The target is a copper(I)-binding protein from an unclassified Candidatus Kentron, with the sequence: MRTIVISLLLVVWTATGCTMDRSEADITITDPWIREAPPGANALAGYMLLRNRSDTDINLVNAEGPDFDTIMFHETITRSGMATMVHLEQIRIPGQKQIAFQPGGMHLMLMQPKRNLTVGDESTIILTFAGGKEVIAEFKVRKSSSNHTTISGDSNTNSKHH

The starting design is a 79-residue minibinder: MLYKNITYIYINYGEGKEYGIKILSYDEETKIVKAIIQNLSDPKNSKPIEVEVEVYNDDFLAFLGVVALKAIKKLEELQ

Co-folded model of the target and the binder:
């Protein structure tokens, strides 16, 4: 004697239009990199392009990574022999805009490296935005370029002072 | 690098802390920067103080940042 279970026919509602959310890419990081420094450097500088693809303002409020004790946001402007630095508690990126971290402007101060980072290495950095969203990026270590432009000539003469 | 002819650093270090740092010299062999630092947030009660800080950096912005932060730390240690 066979037991027959009558299964109710599957109720299918057609979600005409959209059933899956698109990949969330409201915040994108382009070209994340770290400038190489000598072994034992006290800090490194990090650079990137941050784009806000949403219609609302976002605020970058923290950065951290396992290779550094602390990561800070700085903006530096130089003119006429003077550097003006501002420590930034957060960085606002307006809706549909982008912010460049680049030499001669905004940058990450990557404090107290916990290991030597050389050209070809990558360092994981976690960016945290207001509201708790996190974006993880691999910052690529690049060759230090142009450091002998000696603009410098000036640094010179006192190296033997005393 | 190096200084790109920078001899003075002004830094606004969050929380209303402002400092002026005059770079006197950098010895590339020892990596010692000699500087004069002053807390600009209370200039009437802050004297400029000469400090020495060791800085190992090739990146211009990192160099300036480390000079400033280490000089501030030295100033705070001298209280």
């Amino acid at each position: 004697m066979r037991t027959i279970v009558i299964s109710l026919l599957l109720v299918v509602w057609t979600a005409t239009g959209c059933t899956m959310d698109r990949s969330e890419a409201d915040i994108t990081i382009t070209d994340p990199w770290i400038r190489e420094a000598p072994p034992g450097a006290n800090a490194l500088a990090g650079y990137m392009l941050l784009r806000n693809r949403s219609d609302t303002d976002i605020n970058l409020v923290n950065a951290e990574g396992p290779d550094f004790d602390t990561i800070m946001f700085h903006e530096t402007i130089t003119r006429s022999g003077m550097a003006t630095m501002v420590h930034l508690e957060q960085i606002r990126i307006p809706g549909q805009k982008q912010i460049a971290f680049q030499p001669g402007g905004m940058h990450l101060m990557l404090m107290q490296p916990k290991r030597n980072l050389t050209v070809g290495d990558e360092s994981t950095i976690i960016l945290t935005f207001a509201g708790g969203k996190e974006v993880i990026a691999e910052f690529k270590v690049r060759k230090s370029s142009s450091n002998h432009t000696t603009i410098s000539g000036d640094s010179n003469t006192n190296s033997k002072h005393h | 690098m190096l200084y790109k002819n920078i001899t003075y650093i002004y830094i606004n270090y969050g929380e209303g802390k402002e400092y002026g740092i005059k770079i006197l010299s950098y010895d590339e062999e020892t990596k010692i920067v000699k500087a004069i630092i002053q807390n600009l947030s209370d200039p009437k009660n802050s004297k400029p103080i000469e400090v020495e800080v060791e800085v190992y950096n090739d990146d211009f912005l990192a160099f300036l940042g480390v000079v400033a932060l280490k000089a501030i730390k030295k100033l705070e240690e001298l209280q």

The site combines an exposed strand edge with a neighboring, largely nonpolar surface. The binder's first strand pairs with the target backbone at Gly81, Ala83, Met85 and His87. A binder helix lies against target residues that include Asn42 to Leu44, Thr76, His107 and Met111, and in the loop before it, binder Asp59 forms a salt bridge with target Arg35. All structures and effects on binding are computed rather than measured, reflecting how a predictive model judges the interface.

Each mutant is made from, and compared with, the best design so far, called the template.

## Mutant 1: Y10D + E54Q

Binder Tyr10, in the pairing strand, rests against target Met82 and Thr84, while binder Glu54 grazes target Asn42. Predicted binding is essentially unchanged, and the starting design remains the template. Asp10 gives up the ring's contacts but keeps the backbone hydrogen bonds to target Ala83 and Met85, and Gln54 makes no lasting contact. The backbone at position 10 may therefore matter more than the side chain.

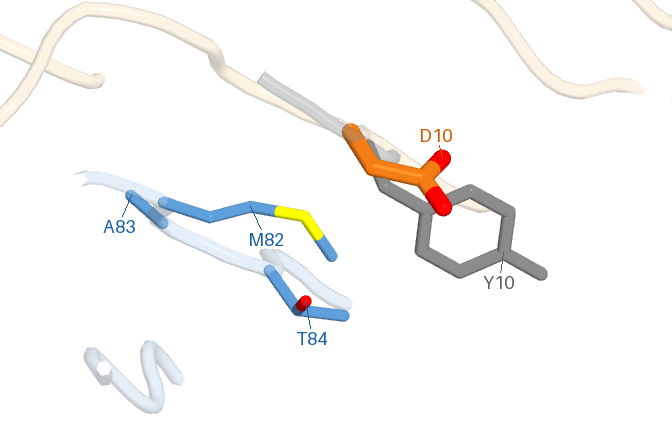
Y10D beside target Met82, Ala83 and Thr84, with the old side chain in gray, the new one in orange and target residues in blue. Dashes in these pictures mark polar contacts in a single prediction; some don't hold up in repeat predictions, and the text doesn't count them.

## Mutant 2: N5G + F60L

Binder Asn5 sits in a loop, just within reach of target Gly81, and Phe60 in the binder helix leans on target Thr78. The modelled interface improves, and this mutant becomes the template. Gly5 and Leu60 touch those same partners only lightly, while binder Leu69 gains a contact with target Met72. A more flexible loop or a smaller helix side chain may let the binder settle differently, but the local contacts offer no clear explanation.

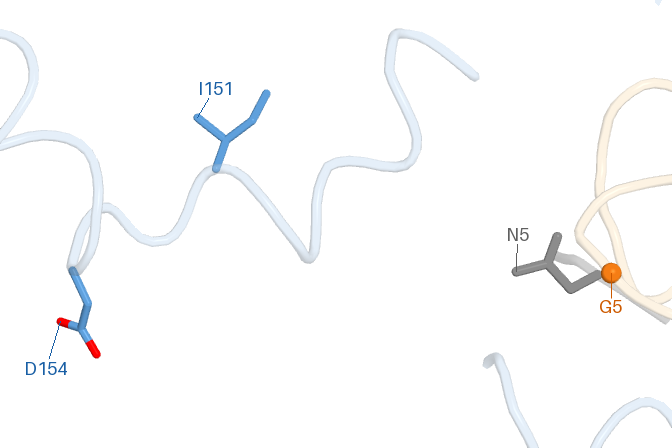
N5G, shown with target Ile151 and Asp154.

## Mutant 3: N12L + A62V

Binder Asn12 pairs through its backbone with target Met85 and His87. In the binder helix, Ala62 scarcely reaches target Ala43 and Met109. The result is a large predicted gain, and both mutations are carried forward.

Val62 now fits against target Ala43, Ala45 and Met109, suggesting that its extra methyl groups fill nonpolar space that alanine leaves open. Leu12 keeps the backbone bonds, and the pairing extends to join binder Gly14 with target His87. Leucine generally suits a strand better than asparagine does, so either mutation, or both, could be responsible.

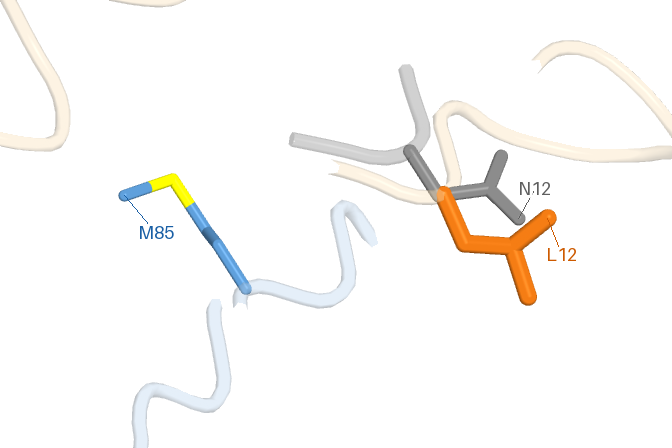
N12L next to target Met85.

## Mutant 4: Y10W + A68G

Binder Tyr10 lies over target Met82 and Thr84, and Ala68 in the binder helix brushes target Met85. Computed binding goes down sharply, so the template is kept. Trp10 retains its backbone bonds without the tyrosine's side-chain contacts, Gly68 stays near Met85, and the bond from binder Gly14 to target His87 disappears. Because mutant 1 tolerates losing the same tyrosine contacts, suspicion falls on glycine, which tends to destabilize helices, although the bulk of tryptophan may also contribute.

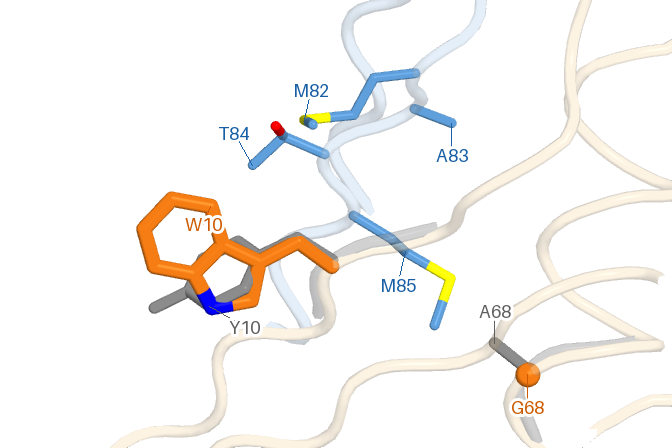
Y10W and A68G with target Met82, Ala83, Thr84 and Met85.

## Mutant 5: N57S + L61T

Binder Asn57, in the loop before the helix, hydrogen-bonds to the backbone of target Ala43. Binder Leu61 contacts target Thr76 and Gly104. Predicted binding is improved, and the template takes on both mutations.

Ser57 has no stable partner, Thr61 lies against target His107, and binder Val62 loses its contact with target Met109. A small, partly polar side chain may suit the histidine's surroundings, but the contacts alone do not account for the gain.

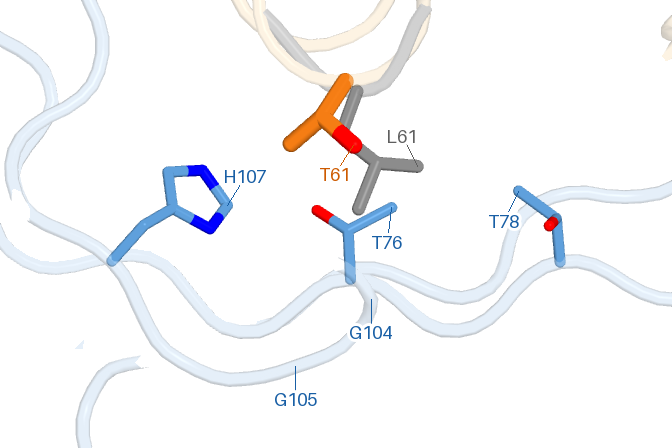
L61T among target Thr76, Thr78, Gly104, Gly105 and His107.

## Mutant 6: Y3V + L69A

Binder Tyr3 has no consistent contact with the target, whereas Leu69 extends from the binder helix to target Met72, His74 and Met111. The pair is computed to be unfavorable and is dropped. Val3 remains free of the target, and Ala69 only skims the methionines. The likely cause is the shortening of Leu69, since flexible, nonpolar methionines can mold around a leucine but gain little from a methyl group.

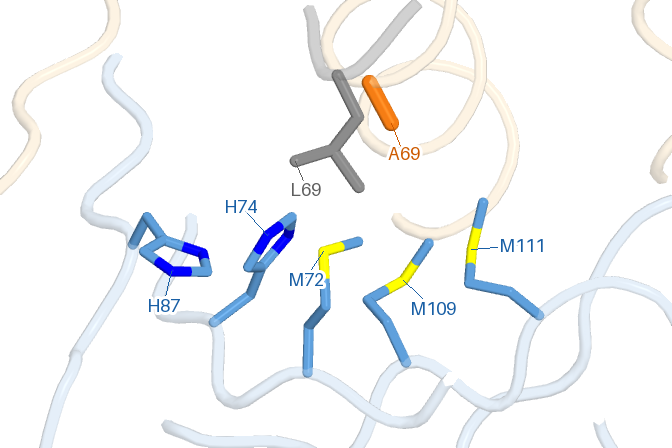
L69A with target Met72, His74, His87, Met109 and Met111.

## Mutant 7: Y13T + K70H

Tyr13 in the binder's pairing strand lies against target His87, and Lys70 in the binder helix makes glancing contact with target Asn42. The modelled interface deteriorates, leaving the template as it is. His70 sits more closely against Asn42, but Thr13 hardly reaches His87, and binder Ile11 loses contact with target Met85. Removing an aromatic ring from beside the target histidine plausibly costs more than the new contacts return.

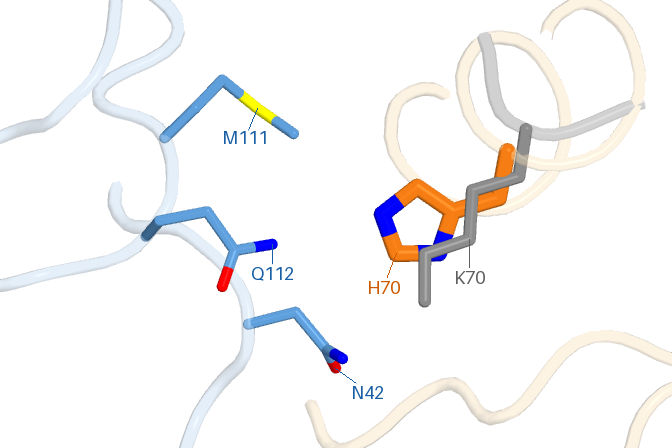
K70H near target Asn42, Met111 and Gln112.

## Mutant 8: V66F + A68I

Both mutations enlarge residues of the binder helix, where Val66 meets target Asn42 and Ala68 lightly touches target Met85. A large predicted loss follows, and neither is kept. The binder can no longer be placed reliably on the target, so no new contacts can be assigned. Crowding around the helix is a reasonable guess, but it could arise at either position.

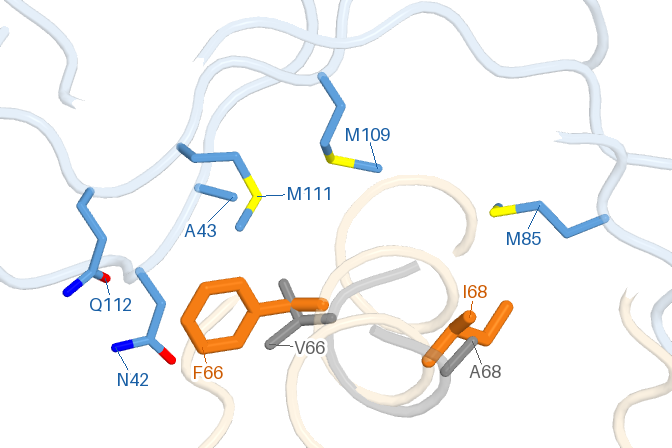
V66F and A68I with target Asn42, Ala43, Met85, Met109, Met111 and Gln112.

## Mutant 9: I9P + V66Q

Binder Ile9, within the pairing strand, has slight contact with target Ala83 and Met85, while binder Val66 rests on target Asn42. Predicted binding is greatly reduced, and the template stands. Here too the binder's position is too uncertain for contacts to be read. Proline lacks an amide hydrogen and fits poorly in a regular strand, so it may distort the pairing edge. The longer, polar Gln66 could add to the damage.

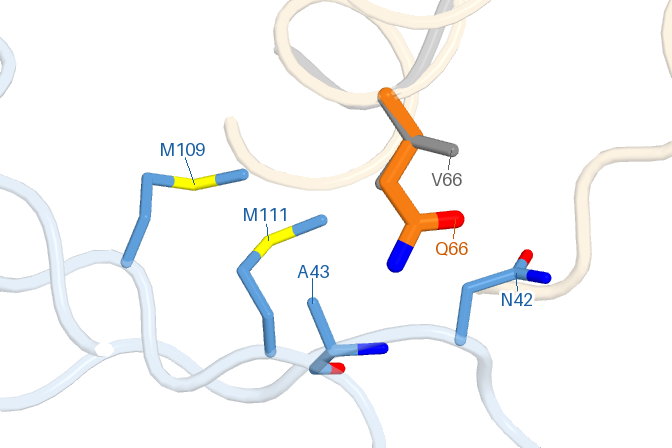
V66Q laid onto the template's pose, with target Asn42, Ala43, Met109 and Met111.

## Mutant 10: L2E + I6V

In the binder's opening loop, Leu2 has no regular partner, and Ile6 nestles against target Thr78, Gly81 and Met82. Computed binding stays about level, and the template is retained. Glu2 finds no partner either, and Val6 keeps only the Gly81 contact. The extra reach of isoleucine appears to contribute little.

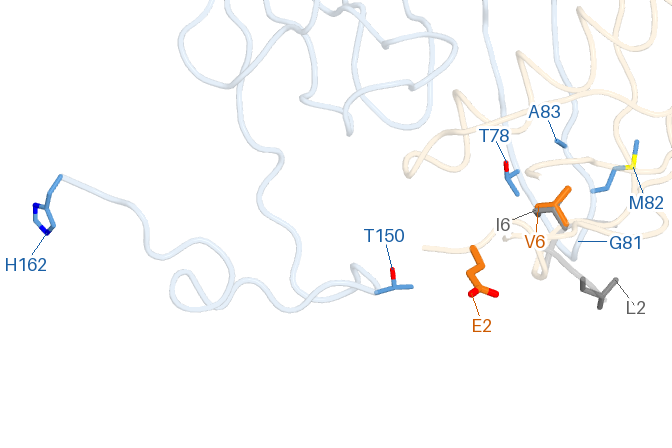
I6V and L2E with target Thr78, Gly81, Met82, Ala83, Thr150 and His162.

## Mutant 11: K4L + Y56F

Binder Lys4 makes no sustained contact. Binder Tyr56 lies along target Pro38 and Gly40, and its backbone hydrogen-bonds to target Asn42. There is no appreciable predicted gain or loss, so the mutations are not adopted. Leu4 stays clear of the target, while Phe56 preserves the tyrosine's interactions and adds a contact with target Ala41. The ring and backbone seem to do the work here, with little need for the hydroxyl.

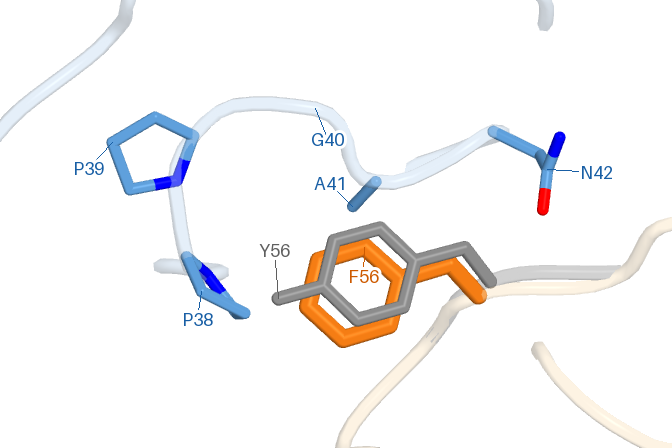
Y56F alongside the target loop from Pro38 to Asn42.

## Mutant 12: I6L + A68I

Binder Ile6 contacts target Thr78, Gly81 and Met82, and binder Ala68 sits at the fringe of target Met85. This combination is computed to be strongly unfavorable and is discarded. Leu6 shifts to target Ala83, Ile68 presses against Met85, and binder Tyr8 loses its backbone bond to target Gly81.

Mutant 10 tolerates reduced contact at position 6, whereas every mutant that replaces Ala68 fares very poorly. Alanine may be preferred there because it is both small and helix-forming. No mutant isolates that position, however, and Leu6 could also disturb the start of the strand.

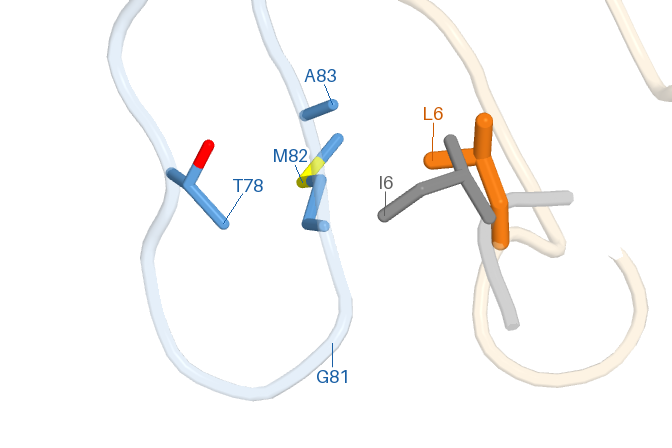
I6L beside target Thr78, Gly81, Met82 and Ala83.

## Mutant 13: Y8F + I11F

Binder Tyr8 touches target Met82 and pairs with the backbone of target Gly81 and Ala83. Along the same strand, binder Ile11 meets target Met85. Predicted binding is about the same, and the template does not change. Phe8 keeps the Met82 and Ala83 interactions but loses the Gly81 bond, while Phe11 spreads across target His74, Met85, Val86 and His87. These effects may cancel, or each may be small.

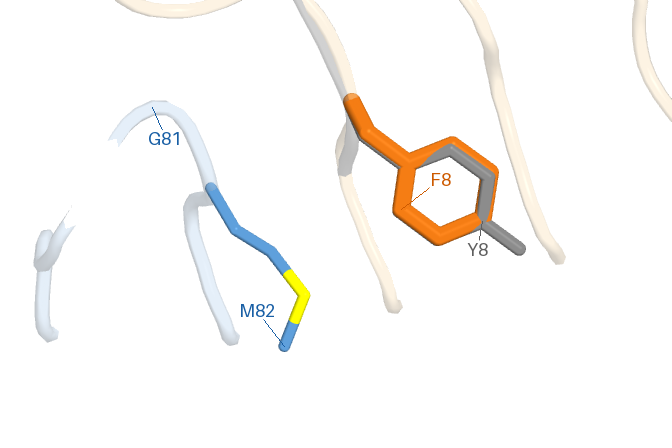
Y8F with target Gly81 and Met82.

## Mutant 14: L2Y + G5H

Binder Leu2 lacks a persistent contact, and binder Gly5 only grazes target Gly81. The modelled interface is neither clearly better nor worse, so the template stays. Tyr2 and His5 behave like the residues they replace, as might be expected at the margin of the site. This tolerance also suggests that glycine itself is not required for the predicted gain in mutant 2.

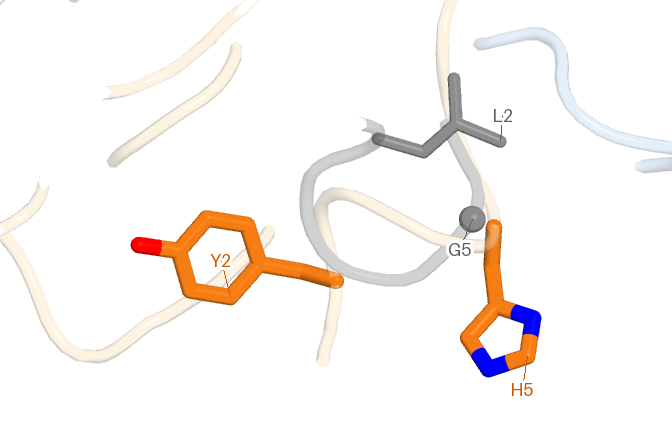
L2Y and G5H, with the template binder laid onto the new pose and no target residue near enough to be drawn.

## Mutant 15: Y13Q + L64Y

Binder Tyr13 rests against target His87, and Leu64 in the binder helix lies loosely beside target Thr78, Ala83 and Met85. Computed binding goes down, and the mutations are set aside. Gln13 still contacts His87 and Tyr64 now sits against Met85, so no lost contact explains the result. Taken with mutant 7, it may reflect a preference for an aromatic ring at position 13, though Tyr64 could equally be too bulky.

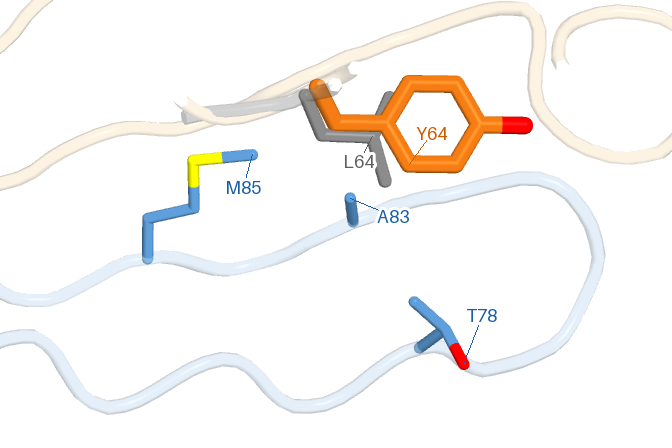
L64Y with target Thr78, Ala83 and Met85.

## The resulting design

The best design is mutant 5, which carries N5G + N12L + N57S + F60L + L61T + A62V. Its interface is modelled with confidence, and its predicted binding is greatly improved over the start.

Its sequence is: MLYKGITYIYILYGEGKEYGIKILSYDEETKIVKAIIQNLSDPKNSKPIEVEVEVYSDDLTVFLGVVALKAIKKLEELQ

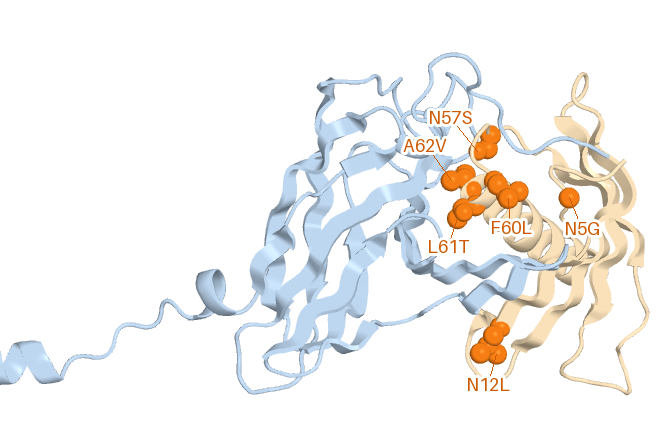
The whole final complex, with the target in pale blue, the binder in pale orange and side chains that differ from the start as orange spheres.

The predictions favor a binder that pairs a regular strand with the target edge from Gly81 to His87. Binder positions 7, 8, 10 and 12 supply the backbone hydrogen bonds, and several side chains along this stretch can vary. Leucine at 12 accompanies the largest predicted gain, position 11 accepts isoleucine or phenylalanine against target Met85, and tyrosine appears preferable at 13, beside target His87.

On the binder helix, the favored side chains are moderate in size: valine at 62 against target Ala43 to Ala45, valine at 66 beside target Asn42, leucine at 69 against target Met72, His74 and Met111, and threonine at 61 by target His107. In the preceding loop, either tyrosine or phenylalanine at 56 covers target Pro38. Binder Asp58 and Asp59 complement the charge of target Arg35, although no mutant tests them.

The predictions argue against proline in the pairing strand, shortening binder Leu69, enlarging binder Val66, and replacing binder Ala68 with glycine or isoleucine, with the caution that each of these is tested only alongside another mutation. Overall, they favor an intact strand edge and a closely fitting helix over bulk added at the interface.